Engineer: The target is an ArsR family transcriptional regulator from Actinomycetes.

Target sequence: MGEAAALLGAVADPIRLGLVRELAAVGEECVCNLNTTPPIPDNLLSYHLKVLRDAGLVTSERRGRWVHYRLAEGAFERLHAALPGSPTPQSKGCECDE

Starting minibinder: SIVVSRERISREEFMRILANAKISKEFKEGLADFVEMMMKDYADDILLFFEIYSSGKIRLVVYDKDDDGKYGVANSVQLN

Predicted starting complex, target first:
Amino acid sequence: MGEAAALLGAVADPIRLGLVRELAAVGEECVCNLNTTPPIPDNLLSYHLKVLRDAGLVTSERRGRWVHYRLAEGAFERLHAALPGSPTPQSKGCECDE
Amino acid sequence: SIVVSRERISREEFMRILANAKISKEFKEGLADFVEMMMKDYADDILLFFEIYSSGKIRLVVYDKDDDGKYGVANSVQLN
């Protein structure tokens, strides 16, 4: 339960949600090409990426001078699992079981 | 605005200045994490500077070396 709350808390920020959406769309991206709305200073971008990494939602890899980011394996599945399940559609059994 | 003073500083001095700065915690943590990440394997390619600008701005600046051996700004924070 605490893990699910930490995971959801990590994406409950407009900047971090935007970063996750961007990485989901492009796969892997050099930090120099990540865009935010609104634009933010590089050190603040580093903070948000740290929060996502600490939550297990993204991974980073240094390739030469540049750091690349991607969604962690299974990140989408873990986010989905952190939410309550959809209500089971109730059959019309009371009226249709006849 | 132009740099009027540029002092190369150690990682220890950089982190001490950053920790004592009167700026938001998020700015401090972001830059500290970046420096830790970049220096883990490639400390020799990273230079850390304390810079004062003609505007009066003061910055901590991280430079890294590209594949051509040239240094550029990799990250920074304004202290004032």

Analyst: Every structure and outcome here is computed, with nothing measured in a lab.

Engineer: Does binding rise after the binder replacement F27D?

Analyst: Yes, it is predicted to rise, and this mutant becomes the baseline. Position 27, in helix 2, keeps its backbone hydrogen bond to target N43 and its contact with target L44. Aspartate adds a hydrogen bond to N43 where the ring used to rest, so a smaller or more polar residue may suit this spot.

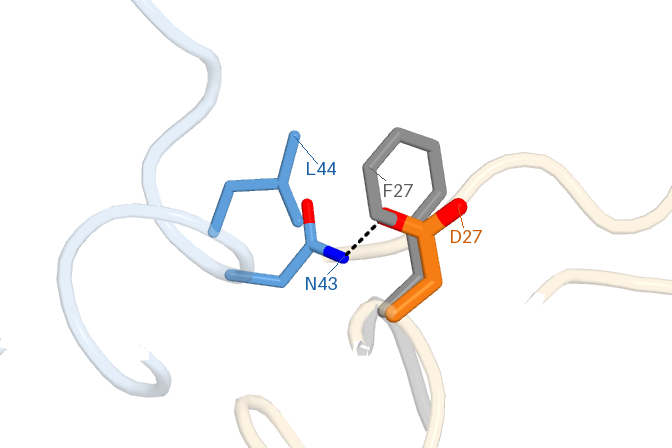
F27D beside target N43 and L44, with the old side chain gray, the new one orange and target residues blue. Each close-up shows one of several predicted models, with close polar atoms joined by dashes; a bond that most other predictions lack is treated as absent in the text.

Engineer: Does D64I loosen the binder's hold?

Analyst: Yes, the predicted hold is far weaker, so the baseline stands. D64, on strand 3, forms a salt bridge with target R65, which isoleucine cannot do. The mutant has no reliable placement, though, so the cause is uncertain.

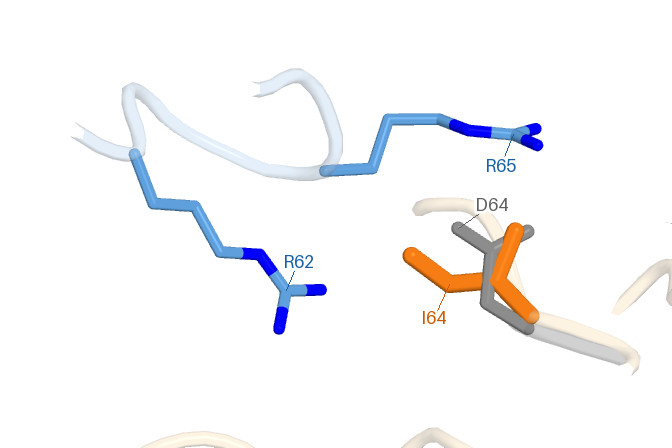
D64I overlaid on the earlier pose, near target R62 and R65.

Engineer: Does the binder do better with D33E and F34R?

Analyst: No, it is predicted to bind far worse. In helix 2, D33 lies against target K50 and pairs with target R53, while F34 grazes target S46. The mutant cannot be positioned with confidence, and neither replacement can be blamed alone.

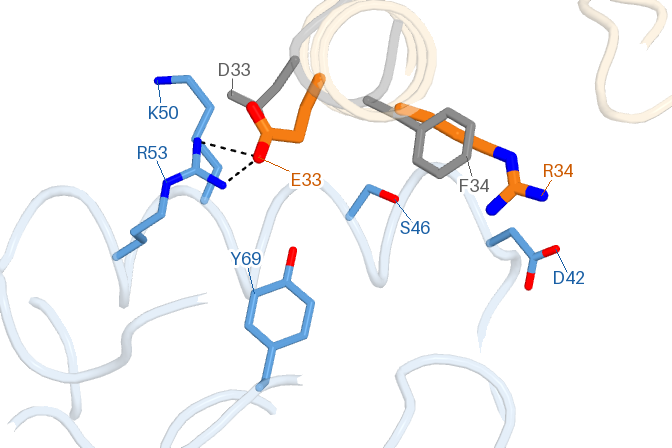
D33E and F34R with target D42, S46, K50, R53 and Y69.

Engineer: Does V73P favour or disfavour binding?

Analyst: It strongly disfavours predicted binding. V73 has no lasting target contact, and the mutant's pose is unclear. Proline lacks a backbone amide hydrogen, so it may disrupt strand 4, which carries the binder's interface residue N75.

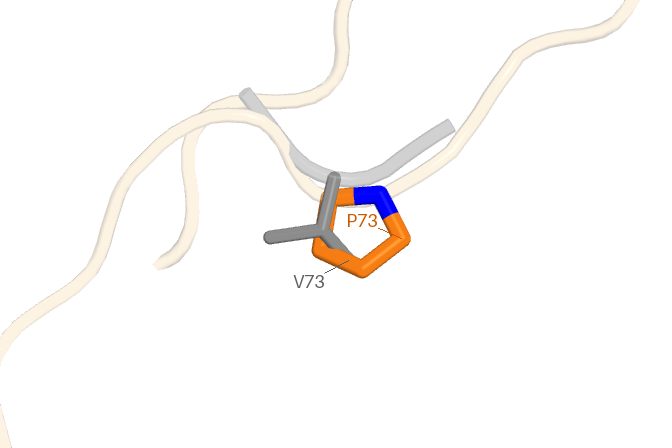
V73P overlaid on the earlier pose, with no target residue close enough to draw.

Engineer: Good or bad for binding: D33Q?

Analyst: Very bad, by prediction. The binder sits differently, with glutamine against target L44 instead of K50 and R53. That basic pair probably needs a negative charge opposite it.

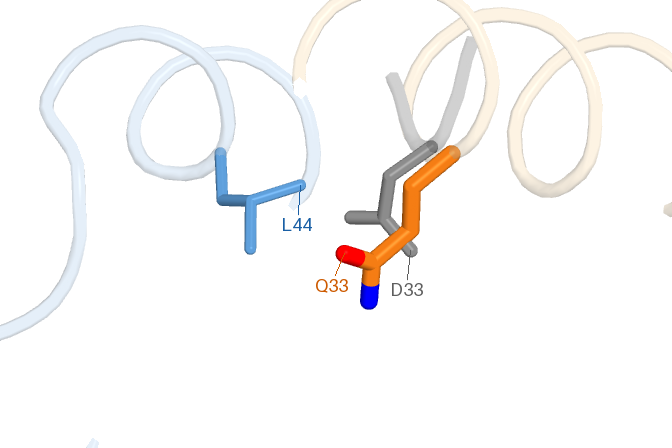
D33Q near target L44, with the old binder overlaid on the new pose.

Engineer: Does binding rise after E26Q and N75F?

Analyst: No, predicted binding falls sharply. The pose changes, and binder position 26 leaves target Y47. Phenylalanine touches target D42 and N43 but lacks the asparagine's hydrogen bonds to the target's N43 backbone and S46. Either loss could matter.

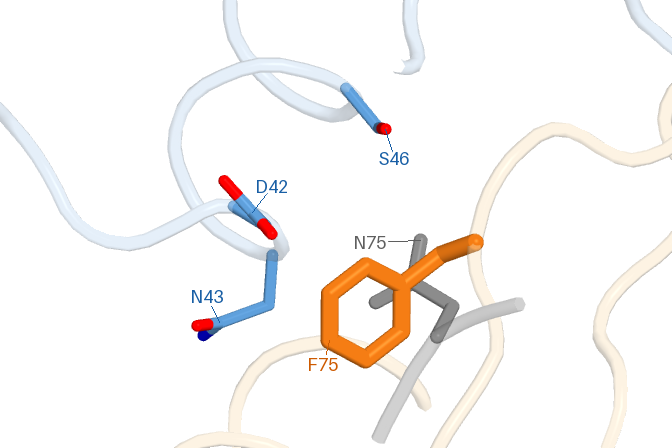
N75F with target D42, N43 and S46.

Engineer: Does D27G weaken the hold?

Analyst: No, the modelled hold is about the same, and the baseline keeps D27. Glycine retains only the backbone hydrogen bond to target N43. The earlier gain may therefore owe more to removing phenylalanine than to adding aspartate's contacts.

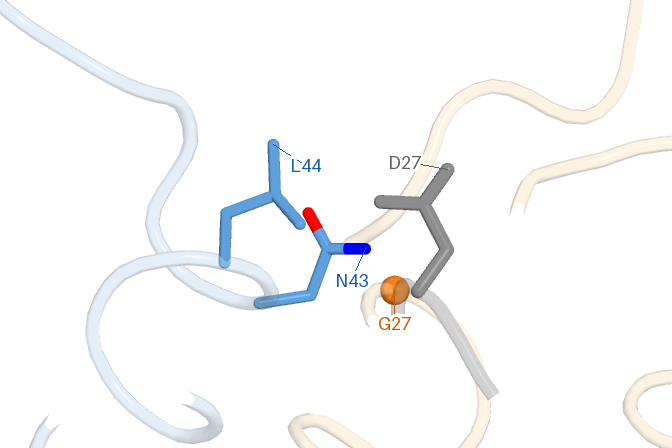
D27G beside target N43 and L44.

Engineer: Is binding better with L31S and D33Q?

Analyst: No, far worse in the prediction, with no dependable pose. Binder L31 only brushes target N43, while D33Q removes the charge that pairs with target R53. Since D33Q is already very damaging alone, this says little about serine.

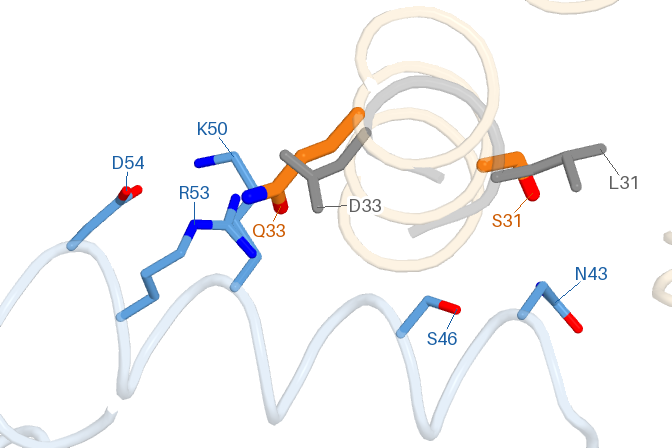
D33Q and L31S overlaid on the earlier pose, near target N43, S46, K50, R53 and D54.

Engineer: Do I2P and I46V together favour or disfavour binding?

Analyst: They favour predicted binding, and both join the baseline. Loop position 2 has no stable target contact before or after. V46, on strand 2, just reaches target R62, and binder M38 regains a backbone hydrogen bond to that arginine, seen in the starting design. A subtle repacking is possible, but the contacts don't show which replacement helps.

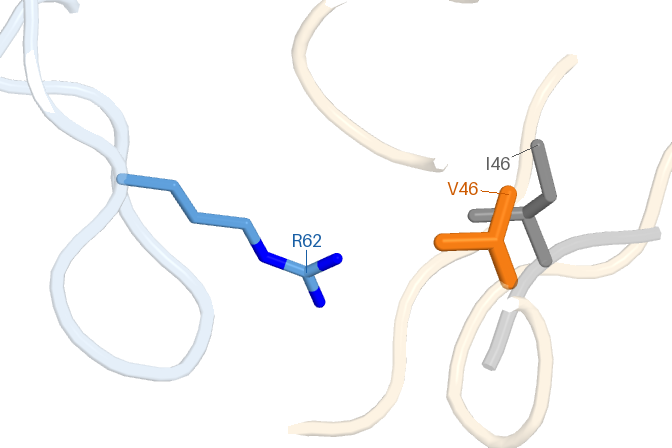
I46V near target R62.

Engineer: Good or bad on this baseline: D64I?

Analyst: Good, the prediction says, and it is kept. Isoleucine trades the salt bridge with target R65 for packing against it. Binder M38 also meets R65, and binder D45 gains a salt bridge with target R62. The same replacement fares badly before I2P and I46V, so its effect appears to depend on the rest of the binder.

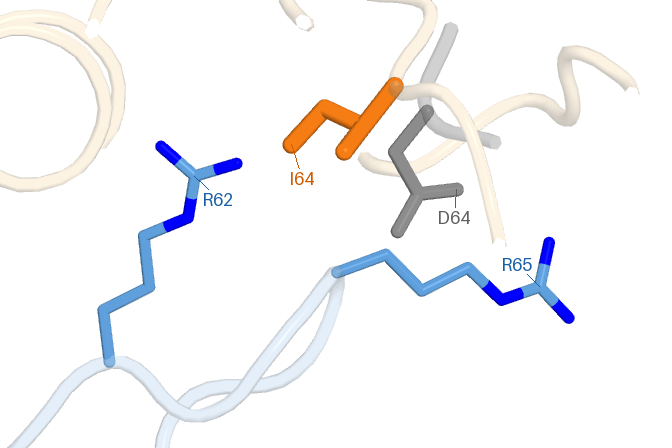
D64I with target R62 and R65.

Engineer: Does binding rise after F34I and D66L?

Analyst: No, computed binding falls steeply. In the baseline, F34 lightly touches target S46 and V67, and D66 on strand 3 rests against target R65. No trustworthy pose emerges for the mutant, so contacts can't explain the loss.

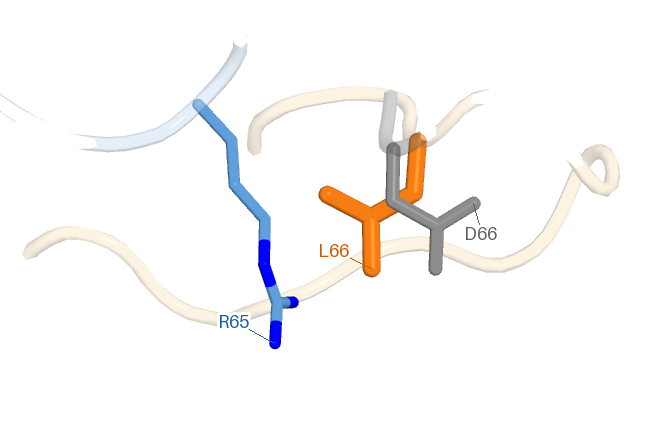
D66L overlaid on the earlier pose, beside target R65.

Engineer: Do E29Y and V77L reduce the hold?

Analyst: Yes, the expected hold is reduced. Tyrosine in helix 2 lies against target Y47, as glutamate does, while leucine on strand 4 has less contact with target N43 than valine. Binder M38 gains contact with target V67, but that apparently doesn't compensate.

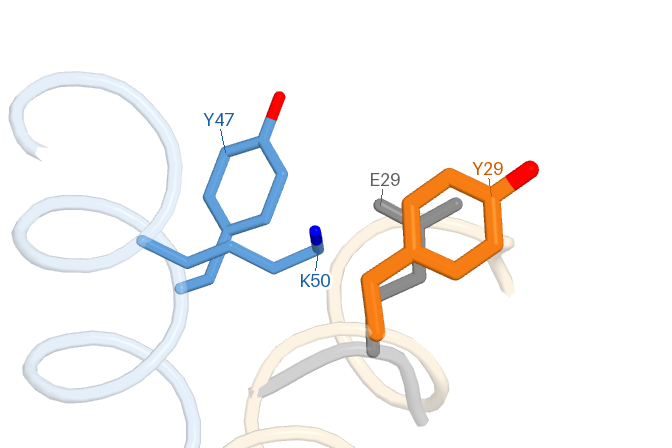
E29Y with target Y47 and K50.

Engineer: Does the binder do better with N75S?

Analyst: No, its predicted binding is far worse. Serine only skims target N43, losing the hydrogen bonds to that residue's backbone and to target S46. Binder D27 also loses its backbone bond to N43, and binder V77 its packing there. Serine is polar, but probably too short to bridge these partners.

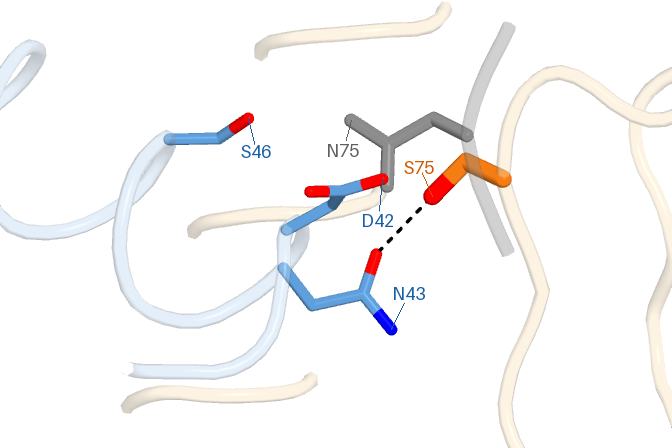
N75S with target D42, N43 and S46.

Engineer: Do V46Y and G72Y favour or disfavour binding?

Analyst: They heavily disfavour modelled binding. Binder Y46 leans on target R65 and hydrogen-bonds to its backbone, while Y72 finds no steady partner. Meanwhile, binder M38 leaves R65 and binder D45 loses its salt bridge with target R62. The added bulk may displace more useful contacts than it makes.

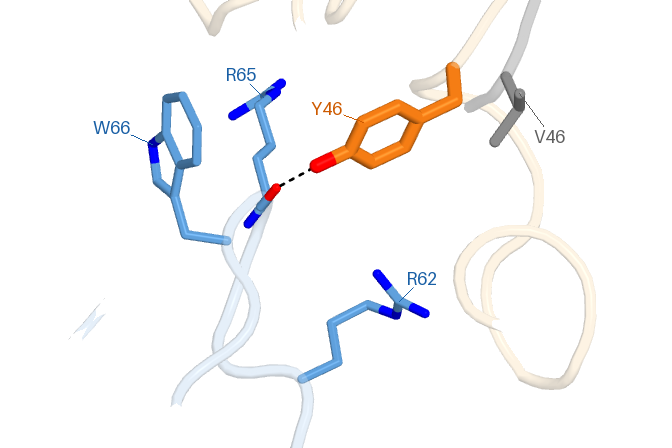
V46Y with target R62, R65 and W66.

Engineer: Good or bad for binding: N75A?

Analyst: Predicted to be very bad, with no convincing pose. Alanine's methyl group cannot hydrogen-bond to the target's N43 backbone or S46. Together with the serine result, this suggests that asparagine's reach and amide both matter.

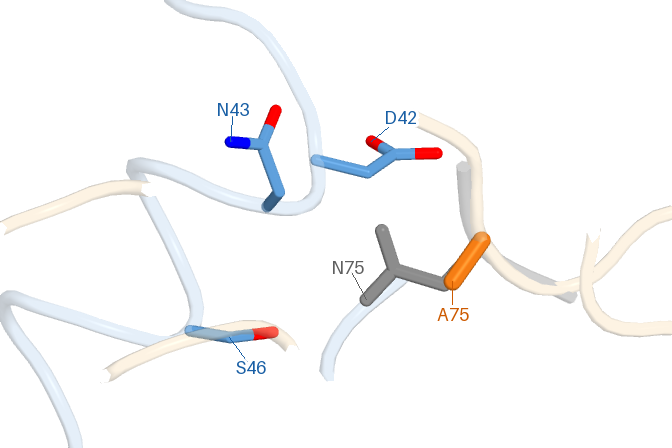
N75A overlaid on the earlier pose, near target D42, N43 and S46.

Engineer: Does binding rise after D27T and G72E?

Analyst: Yes, it is predicted to rise, and both enter the baseline. Threonine rests on target N43 without the former hydrogen bonds. On strand 4, glutamate forms a salt bridge with target R65, which glycine hardly reaches. Binder M38 shifts from target R65 to W66 and V67, binder A74 meets W66, and binder V77 leaves N43. The new charge pair is a plausible cause, but neither replacement is tested alone.

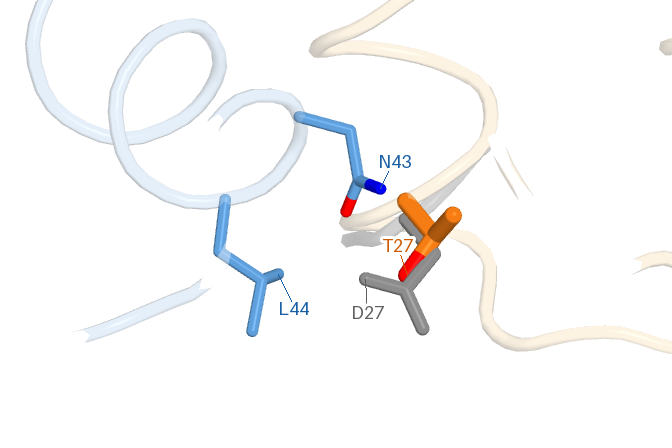
D27T beside target N43 and L44.

Engineer: Do L31S and D33Y weaken the hold?

Analyst: Yes, the predicted hold is much weaker. Position 31 still just brushes target N43. Tyrosine spreads across target S46, L49, K50 and R53 and hydrogen-bonds to target Y69, but the R53 salt bridge is gone. Binder M38 also loses target V67, and binder N75 its bond to the N43 backbone. Broader contact seems a poor substitute for charge, though serine may contribute to the loss.

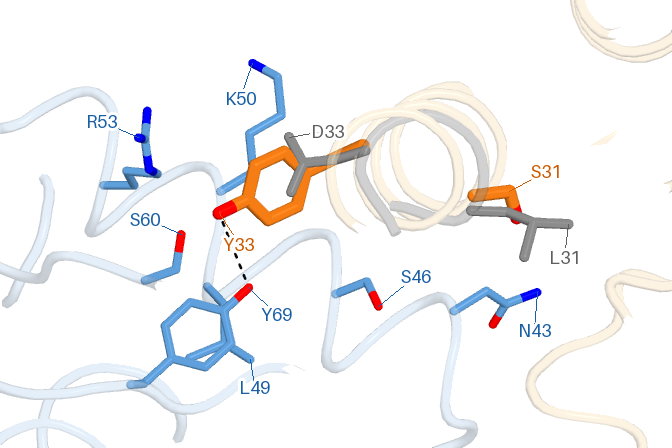
D33Y and L31S with target N43, S46, L49, K50, R53, S60 and Y69.

Engineer: Is binding better with M38Q?

Analyst: No, it is computed to be far worse. Glutamine in helix 2 adds a hydrogen bond to target R62 but gives up methionine's packing against target W66 and V67. Binder A74 also leaves W66, and binder Y42 loses its backbone bond to R62. This patch appears to prefer a nonpolar side chain.

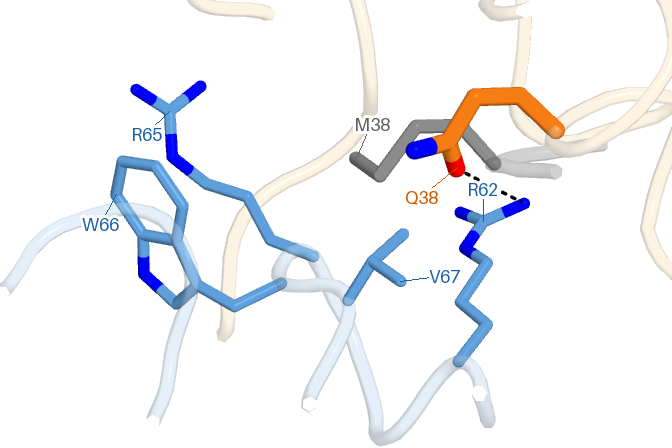
M38Q with target R62, R65, W66 and V67.

Engineer: Does E26W favour or disfavour binding?

Analyst: It disfavours predicted binding, so E26 stays. Both side chains lie against target Y47, and the contacts don't explain the difference.

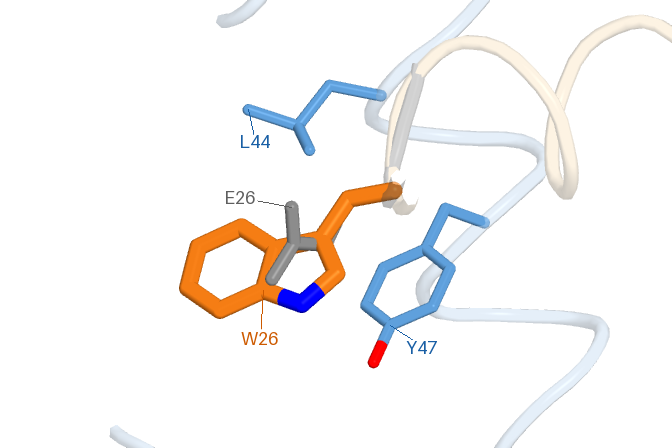
E26W with target L44 and Y47.

Engineer: Which design is best overall?

Analyst: The one carrying I2P, F27T, I46V, D64I and G72E. It is predicted to bind far better than the start, with a confidently modelled interface.

Its sequence: SPVVSRERISREEFMRILANAKISKETKEGLADFVEMMMKDYADDVLLFFEIYSSGKIRLVVYIKDDDGKYEVANSVQLN

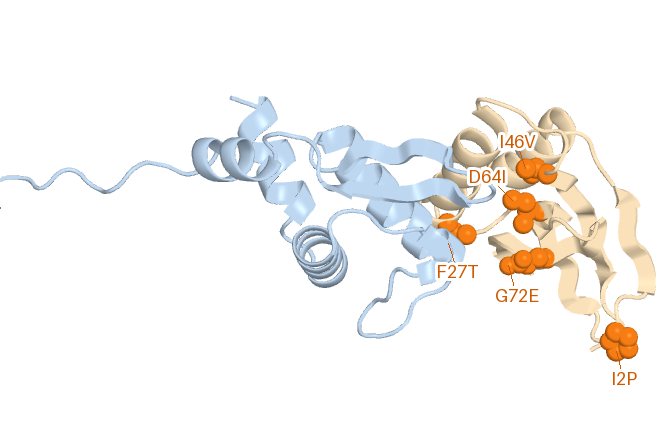
The final complex, with the target pale blue, the binder pale orange and side chains that differ from the start as orange spheres.

Engineer: What does this target want from a binder?

Analyst: The predictions favour three anchors on the binder: aspartate at 33 facing target K50 and R53, asparagine at 75 hydrogen-bonding to the target's N43 backbone and S46, and methionine at 38 lying across target R62, W66 and V67.

Around these, they favour the acidic binder residues D45 and E72 opposite target R62 and R65. In this setting, nonpolar I64 fits against target R65 and W66. Binder position 27 does better with residues smaller than phenylalanine, and the glutamates at 26 and 29 remain beside target Y47.

They argue against neutralising binder position 33, shortening 75, making 38 polar or putting proline at 73. Every mutant that adds an aromatic ring also fares worse, even when that ring makes new contacts.